Biochemist: The target is a SnoaL-like domain-containing protein from Ktedonobacter, possibly just one domain of it. Where does our nanobody sit?

Structural biologist: Against a helical stretch and the neighboring strands and loops. Every structure and binding outcome here is a computational estimate, and none has been measured.

Biochemist: The target sequence is MSVAENKKKVLALYKAFNERDLAEIEQVFAESFVDHSTPEQAVGPEGVRTYFAMLYDAIPDLRITIDDLVAEGDRVVIRTSWRGTYAESKEAVYRSMIQIFHVGQGKIQGEWNEGGDLLPKD

The starting nanobody, numbered sequentially rather than by an antibody scheme, is QVQLQESGGGLVQAGGSLRLSCAASEHSVGIDAPGWFRQAPGKEREFVAAIAWRSGSTYYADSVKGRFTISRDNAKRTQYLQMSSLKPEDTAVYYCAAMVIDIRGGQFRLHFYWGQGTQVTVSS

Round 1 tries F108Y in the binder's CDR3. What happens?

Structural biologist: Predicted affinity falls sharply. F108 nestles among the target's I59, L62, W82, V93, Y94 and R95, sharing a backbone hydrogen bond with Y94. With tyrosine, no reliable pose emerges. This largely hydrophobic pocket probably has no room or partner for the hydroxyl. We keep the starting design.

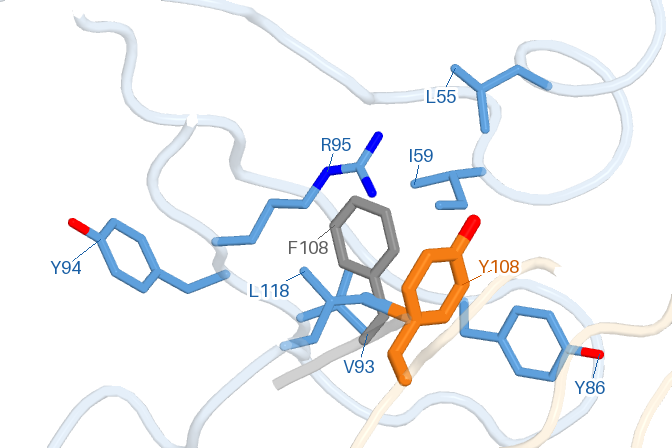
F108Y near target I59, V93, Y94 and R95, with the old side chain gray, the new one orange and target residues blue. Each close-up shows one of several predicted models, with close polar atoms joined by dashes; the text goes by what most predictions agree on, which may be fewer bonds.

Biochemist: Round 2 pairs G30T in CDR1 with R109Q in CDR3.

Structural biologist: That is a large predicted gain, and the pair becomes the incumbent, our best design so far. T30 reaches the target's E88, where glycine had no lasting contact. Q109 gives up arginine's salt bridge to target D117 and only grazes G115 through D117. The bridge appears dispensable, but neither substitution can be credited alone.

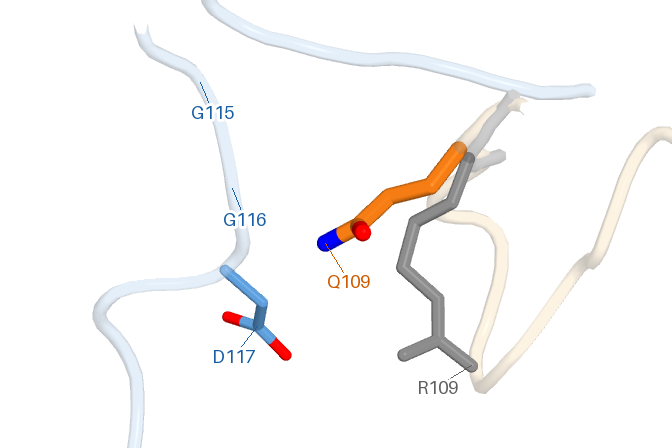
R109Q beside target G115, G116 and D117.

Biochemist: What about I101Y with F112I, both in CDR3, for round 3?

Structural biologist: The pair is computed to be strongly unfavorable, so the incumbent stays. I101 lies against the target's I59 and Y86, and F112 against its E40 and Y51. The variant cannot be placed with confidence. Tyrosine may crowd one site, or isoleucine underfill the other.

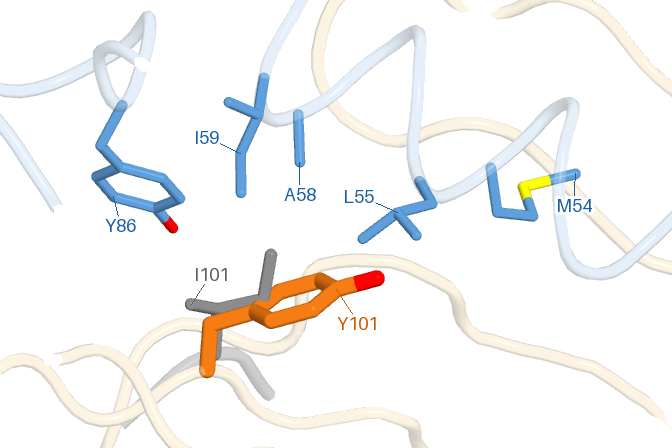
I101Y among target M54, L55, A58, I59 and Y86.

Biochemist: Round 4 shortens a CDR3 side chain with L110V.

Structural biologist: Predicted affinity increases, and V110 is carried forward. Leucine presses on the target's Y51 and L55, whereas valine only brushes them and R95. Meanwhile the binder's M99 gains contact with Y51, and its F37 and F112 trade target E40 for Q41. The smaller side chain may let its neighbors settle better.

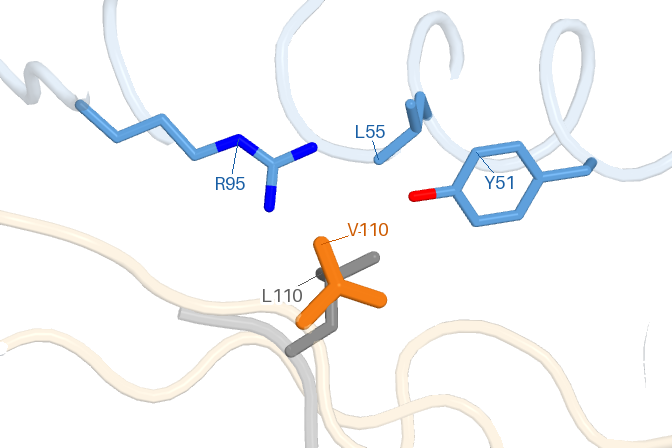
L110V beside target Y51, L55 and R95.

Biochemist: Round 5 stays in CDR3, with Q107L and V110P.

Structural biologist: A large predicted loss, and both are dropped. The pose shifts: P110 meets target T38 and Y51, and position 107 leaves L119 to skim R95. The binder also loses G106's backbone hydrogen bond with target Y94 and I101's contact with Y86. Those losses could explain the result, though not which substitution causes it.

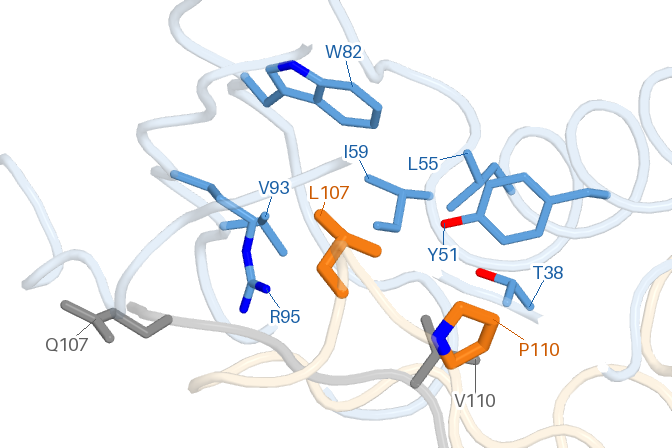
Q107L and V110P near target T38, Y51 and R95, with the old binder laid onto the new pose.

Biochemist: And R104L with Q107H, in the same loop, for round 6?

Structural biologist: They are predicted to be neutral, leaving the incumbent in place. R104 only grazes the target's L119 and K121, and leucine finds no steady partner. H107 exchanges glutamine's contact with L119 for Y94 and L118, which may be an even trade.

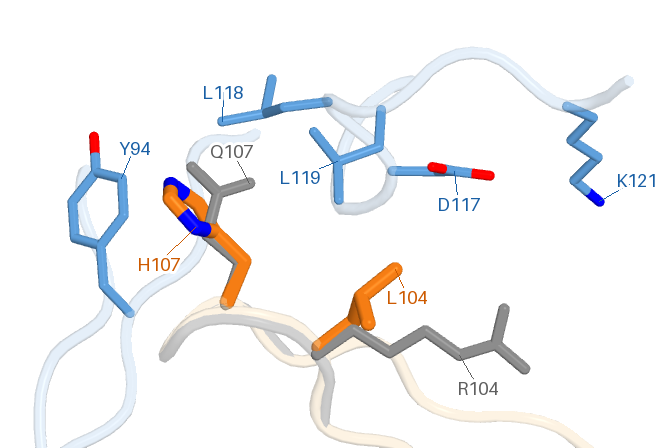
Q107H and R104L near target Y94, L118, L119 and K121.

Biochemist: Round 7 combines D32S in CDR1 and Y59R in CDR2.

Structural biologist: Predicted affinity decreases greatly, so neither is kept. D32 touches the target's A58 and hydrogen-bonds to Y86, which serine scarcely reaches. Y59 covers target T50, A53 and M54. Arginine instead forms a salt bridge with E46 and a hydrogen bond with T50, but lies near the like-charged R49. The new bonds apparently cannot make up for what the pair gives away.

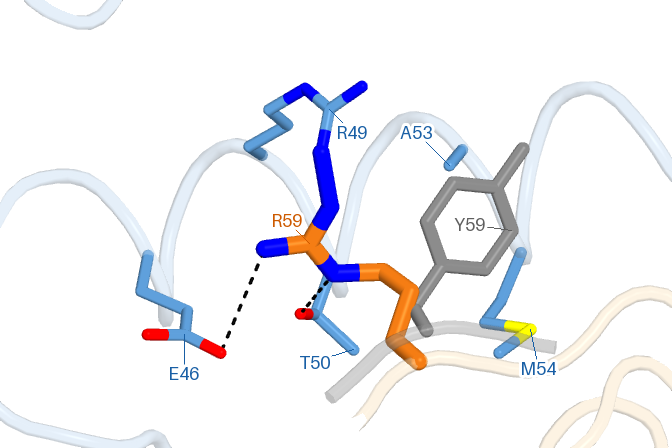
Y59R along target E46, R49, T50, A53 and M54.

Biochemist: Round 8 takes R104L by itself.

Structural biologist: Predicted affinity is essentially unchanged, and R104 stays. Leucine rests on target L118, in place of arginine's glancing contacts with L119 and K121. This position seems not to need its positive charge.

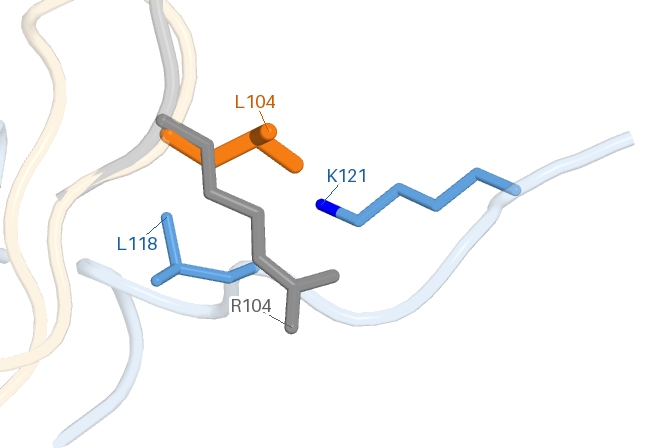
R104L near target L118 and K121.

Biochemist: In round 9, CDR2 receives A50Y and S55E.

Structural biologist: The combination is predicted to be deleterious and is set aside. Y50 leans on the target's M54, which alanine hardly touches, but the binder's A52 and Y59 lose their contacts with that methionine. E55 forfeits serine's hydrogen bonds to target D57 and puts one acid near another. Crowding, lost bonding or both may be responsible.

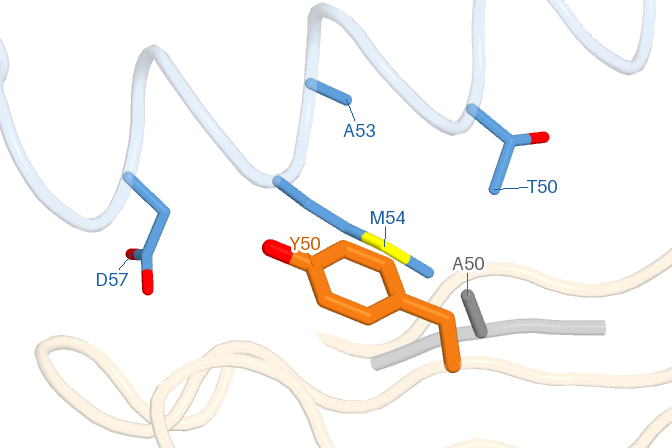
A50Y facing target T50, A53, M54 and D57.

Biochemist: How does round 10 fare, with T30Y in CDR1 and A52V in CDR2?

Structural biologist: Predicted affinity falls, and the incumbent holds. Y30 adds a hydrogen bond to target E88, which threonine now only skims, and V52 keeps alanine's contacts with M54 and D57. However, the binder's R54 loses its backbone hydrogen bond to D57, and its D32 leaves target A58. Extra bulk at either position may nudge the loops off the helix.

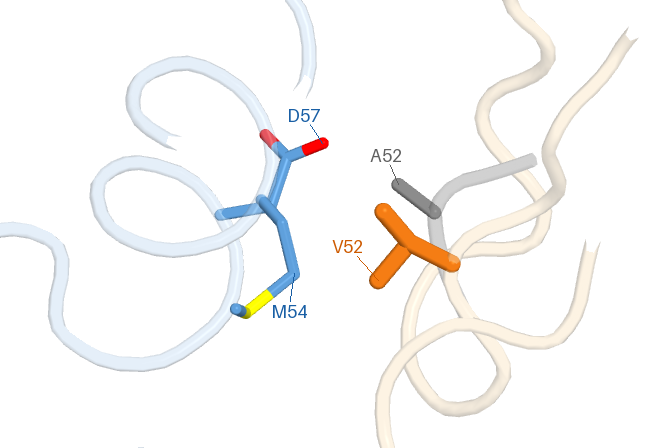
A52V against target M54 and D57.

Biochemist: Round 11 brings D102L and Q107L into CDR3.

Structural biologist: This is computed to be favorable and gives us a new incumbent. D102 has no stable contact, while leucine lies against the target's L119. L107 gives up that same partner and lightly touches Y94 and L118. The binder's R104 also gains a hydrogen bond to the backbone of L118. Replacing an acid with a hydrophobic group plausibly suits this leucine-rich stretch, although the substitutions share the credit.

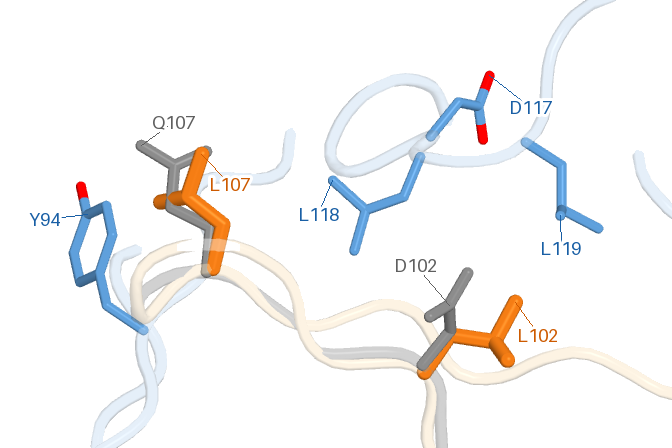
Q107L and D102L near target Y94, D117, L118 and L119.

Biochemist: Round 12 is S28K, in CDR1.

Structural biologist: It is predicted to be neutral and is not adopted. Neither serine nor lysine makes steady contact with the target, so the added charge has no evident partner.

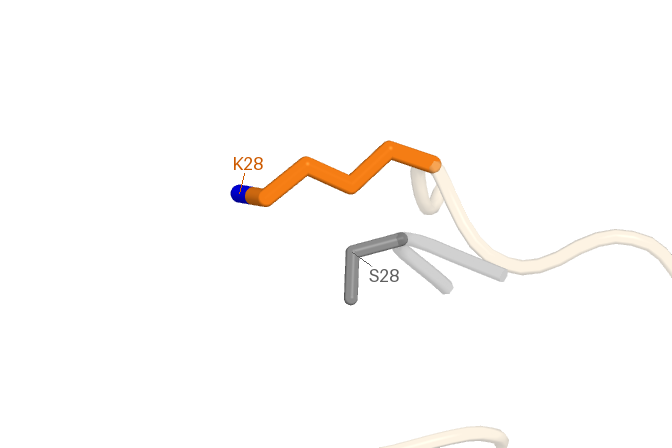
S28K, with no target residue close enough to be drawn.

Biochemist: What do M99F and Q109E do to CDR3 in round 13?

Structural biologist: They bring a predicted loss, so we keep the incumbent. F99 retains methionine's contacts with target Y51 and M54 and adds L55. In the incumbent, Q109 hydrogen-bonds to the backbone of target L118 and L119. Glutamate bonds to the backbone of D117 instead, close to that residue's negative charge. Repulsion is a plausible cause, but it is not isolated here.

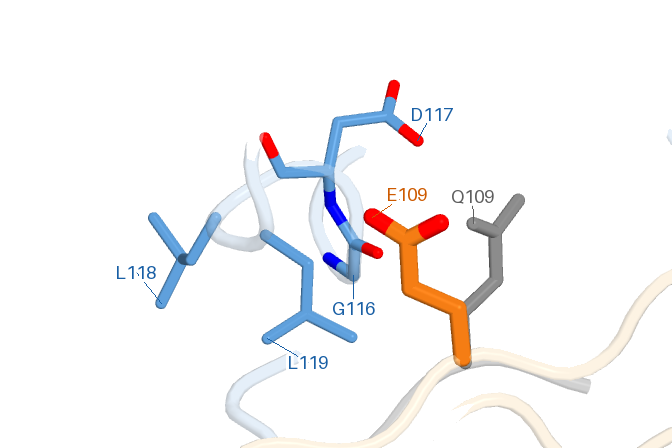
Q109E beside target G116, D117, L118 and L119.

Biochemist: Round 14 pairs M99F with V110P.

Structural biologist: Predicted affinity holds level, and neither is retained. F99 again adds target L55, and P110 adds R95 to valine's Y51 and L55, while the binder's A52 and Y59 lose target M54. Since phenylalanine is tolerated here, suspicion for round 13 leans toward Q109E.

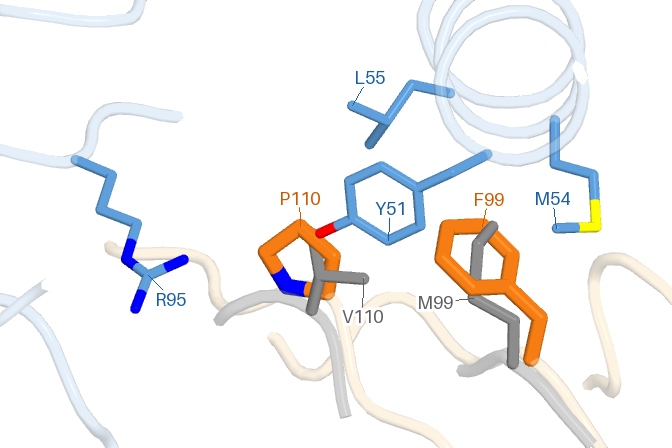
V110P and M99F near target Y51, M54, L55 and R95.

Biochemist: And V110P alone, in round 15?

Structural biologist: The predicted effect is neutral, so valine stays. Proline keeps target Y51 and L55 and reaches R95, suggesting that either compact side chain fits. This design carries both substitutions from round 5, so that loss seems to depend on context. The sequence difference is D102L, though the contacts do not show why it should matter so much.

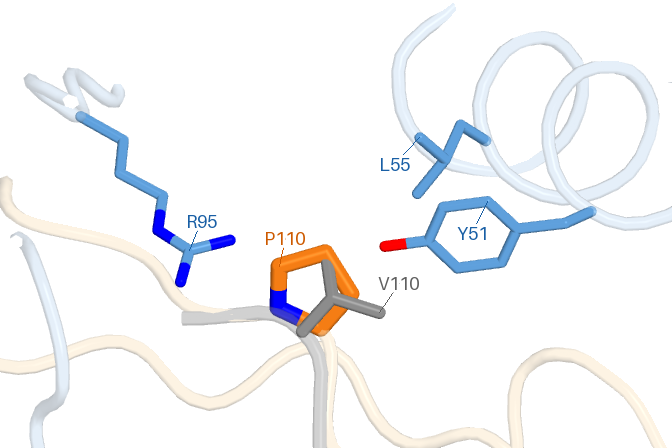
V110P beside target Y51, L55 and R95.

Biochemist: Round 16 tries H111Y, also in CDR3.

Structural biologist: There is no appreciable predicted change, and H111 remains. Tyrosine preserves the contact with target L119 and adds hydrogen bonds to D117 and the L118 backbone. New bonds may merely replace bonds to water, which could explain why they bring no advantage.

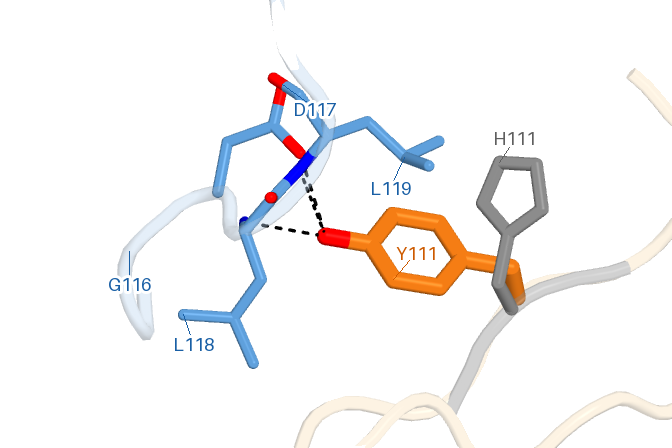
H111Y near target G116, D117, L118 and L119.

Biochemist: Round 17 is W53S, in CDR2.

Structural biologist: Predicted affinity stays about the same, and so the incumbent stands. Both side chains merely brush the target's D57, so the large ring appears to contribute little.

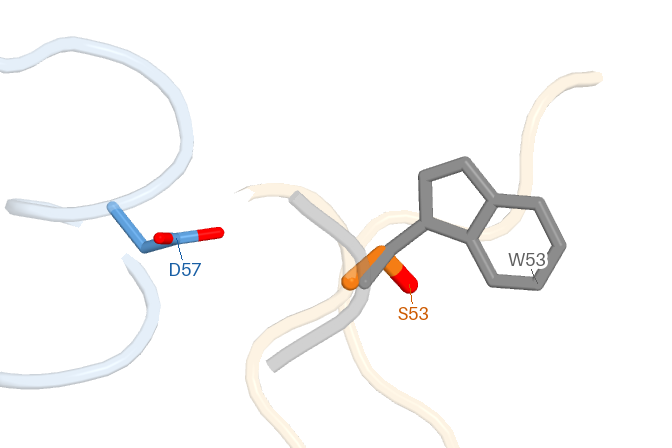
W53S near target D57.

Biochemist: Which design comes out best overall?

Structural biologist: The one from round 11, carrying G30T, D102L, Q107L, R109Q and L110V. Its interface is confidently modelled, and its predicted affinity is far above that of the start.

Its sequence is QVQLQESGGGLVQAGGSLRLSCAASEHSVTIDAPGWFRQAPGKEREFVAAIAWRSGSTYYADSVKGRFTISRDNAKRTQYLQMSSLKPEDTAVYYCAAMVILIRGGLFQVHFYWGQGTQVTVSS

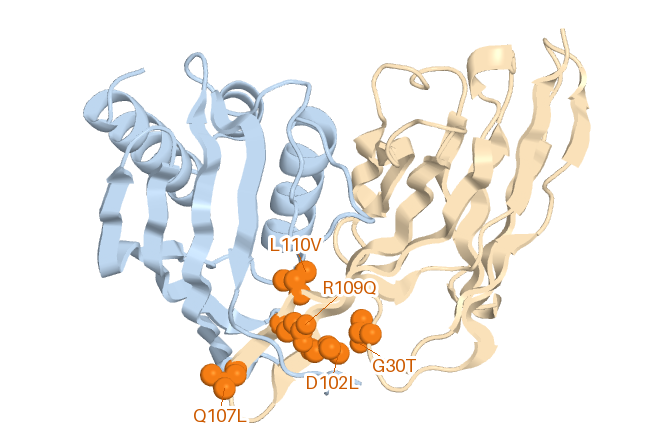
The whole final complex, with the target pale blue, the binder pale orange and side chains that differ from the start as orange spheres.

Biochemist: So what does this target want from a binder?

Structural biologist: The predictions favor a hydrophobic CDR3 anchored by F108, in the pocket around target I59, W82 and V93, with backbone bonds from G106 and F108 to target Y94. I101 against target I59 and Y86, and F112 against Y51, look worth preserving, though they are only changed together. Binder position 110 suits something compact, with valine preferred to leucine.

Along the target's 117–119 loop, the favored combination is neutral Q109 with leucines at binder positions 102 and 107. On the helix, it is small A50 and A52 and aromatic Y59 around target M54, with S55 bonding to D57. Nearby, the binder's D32 bonds to target Y86. These preferences come from paired substitutions and are less certain individually. Binder positions 28, 53, 104 and 111 tolerate the replacements tried.

The predictions argue most directly against tyrosine at 108, and more tentatively against acids facing target D57 or D117 and extra bulk at binder positions 50 and 52. They favor preserving the hydrophobic fit and backbone pairing over simply adding salt bridges or hydrogen bonds.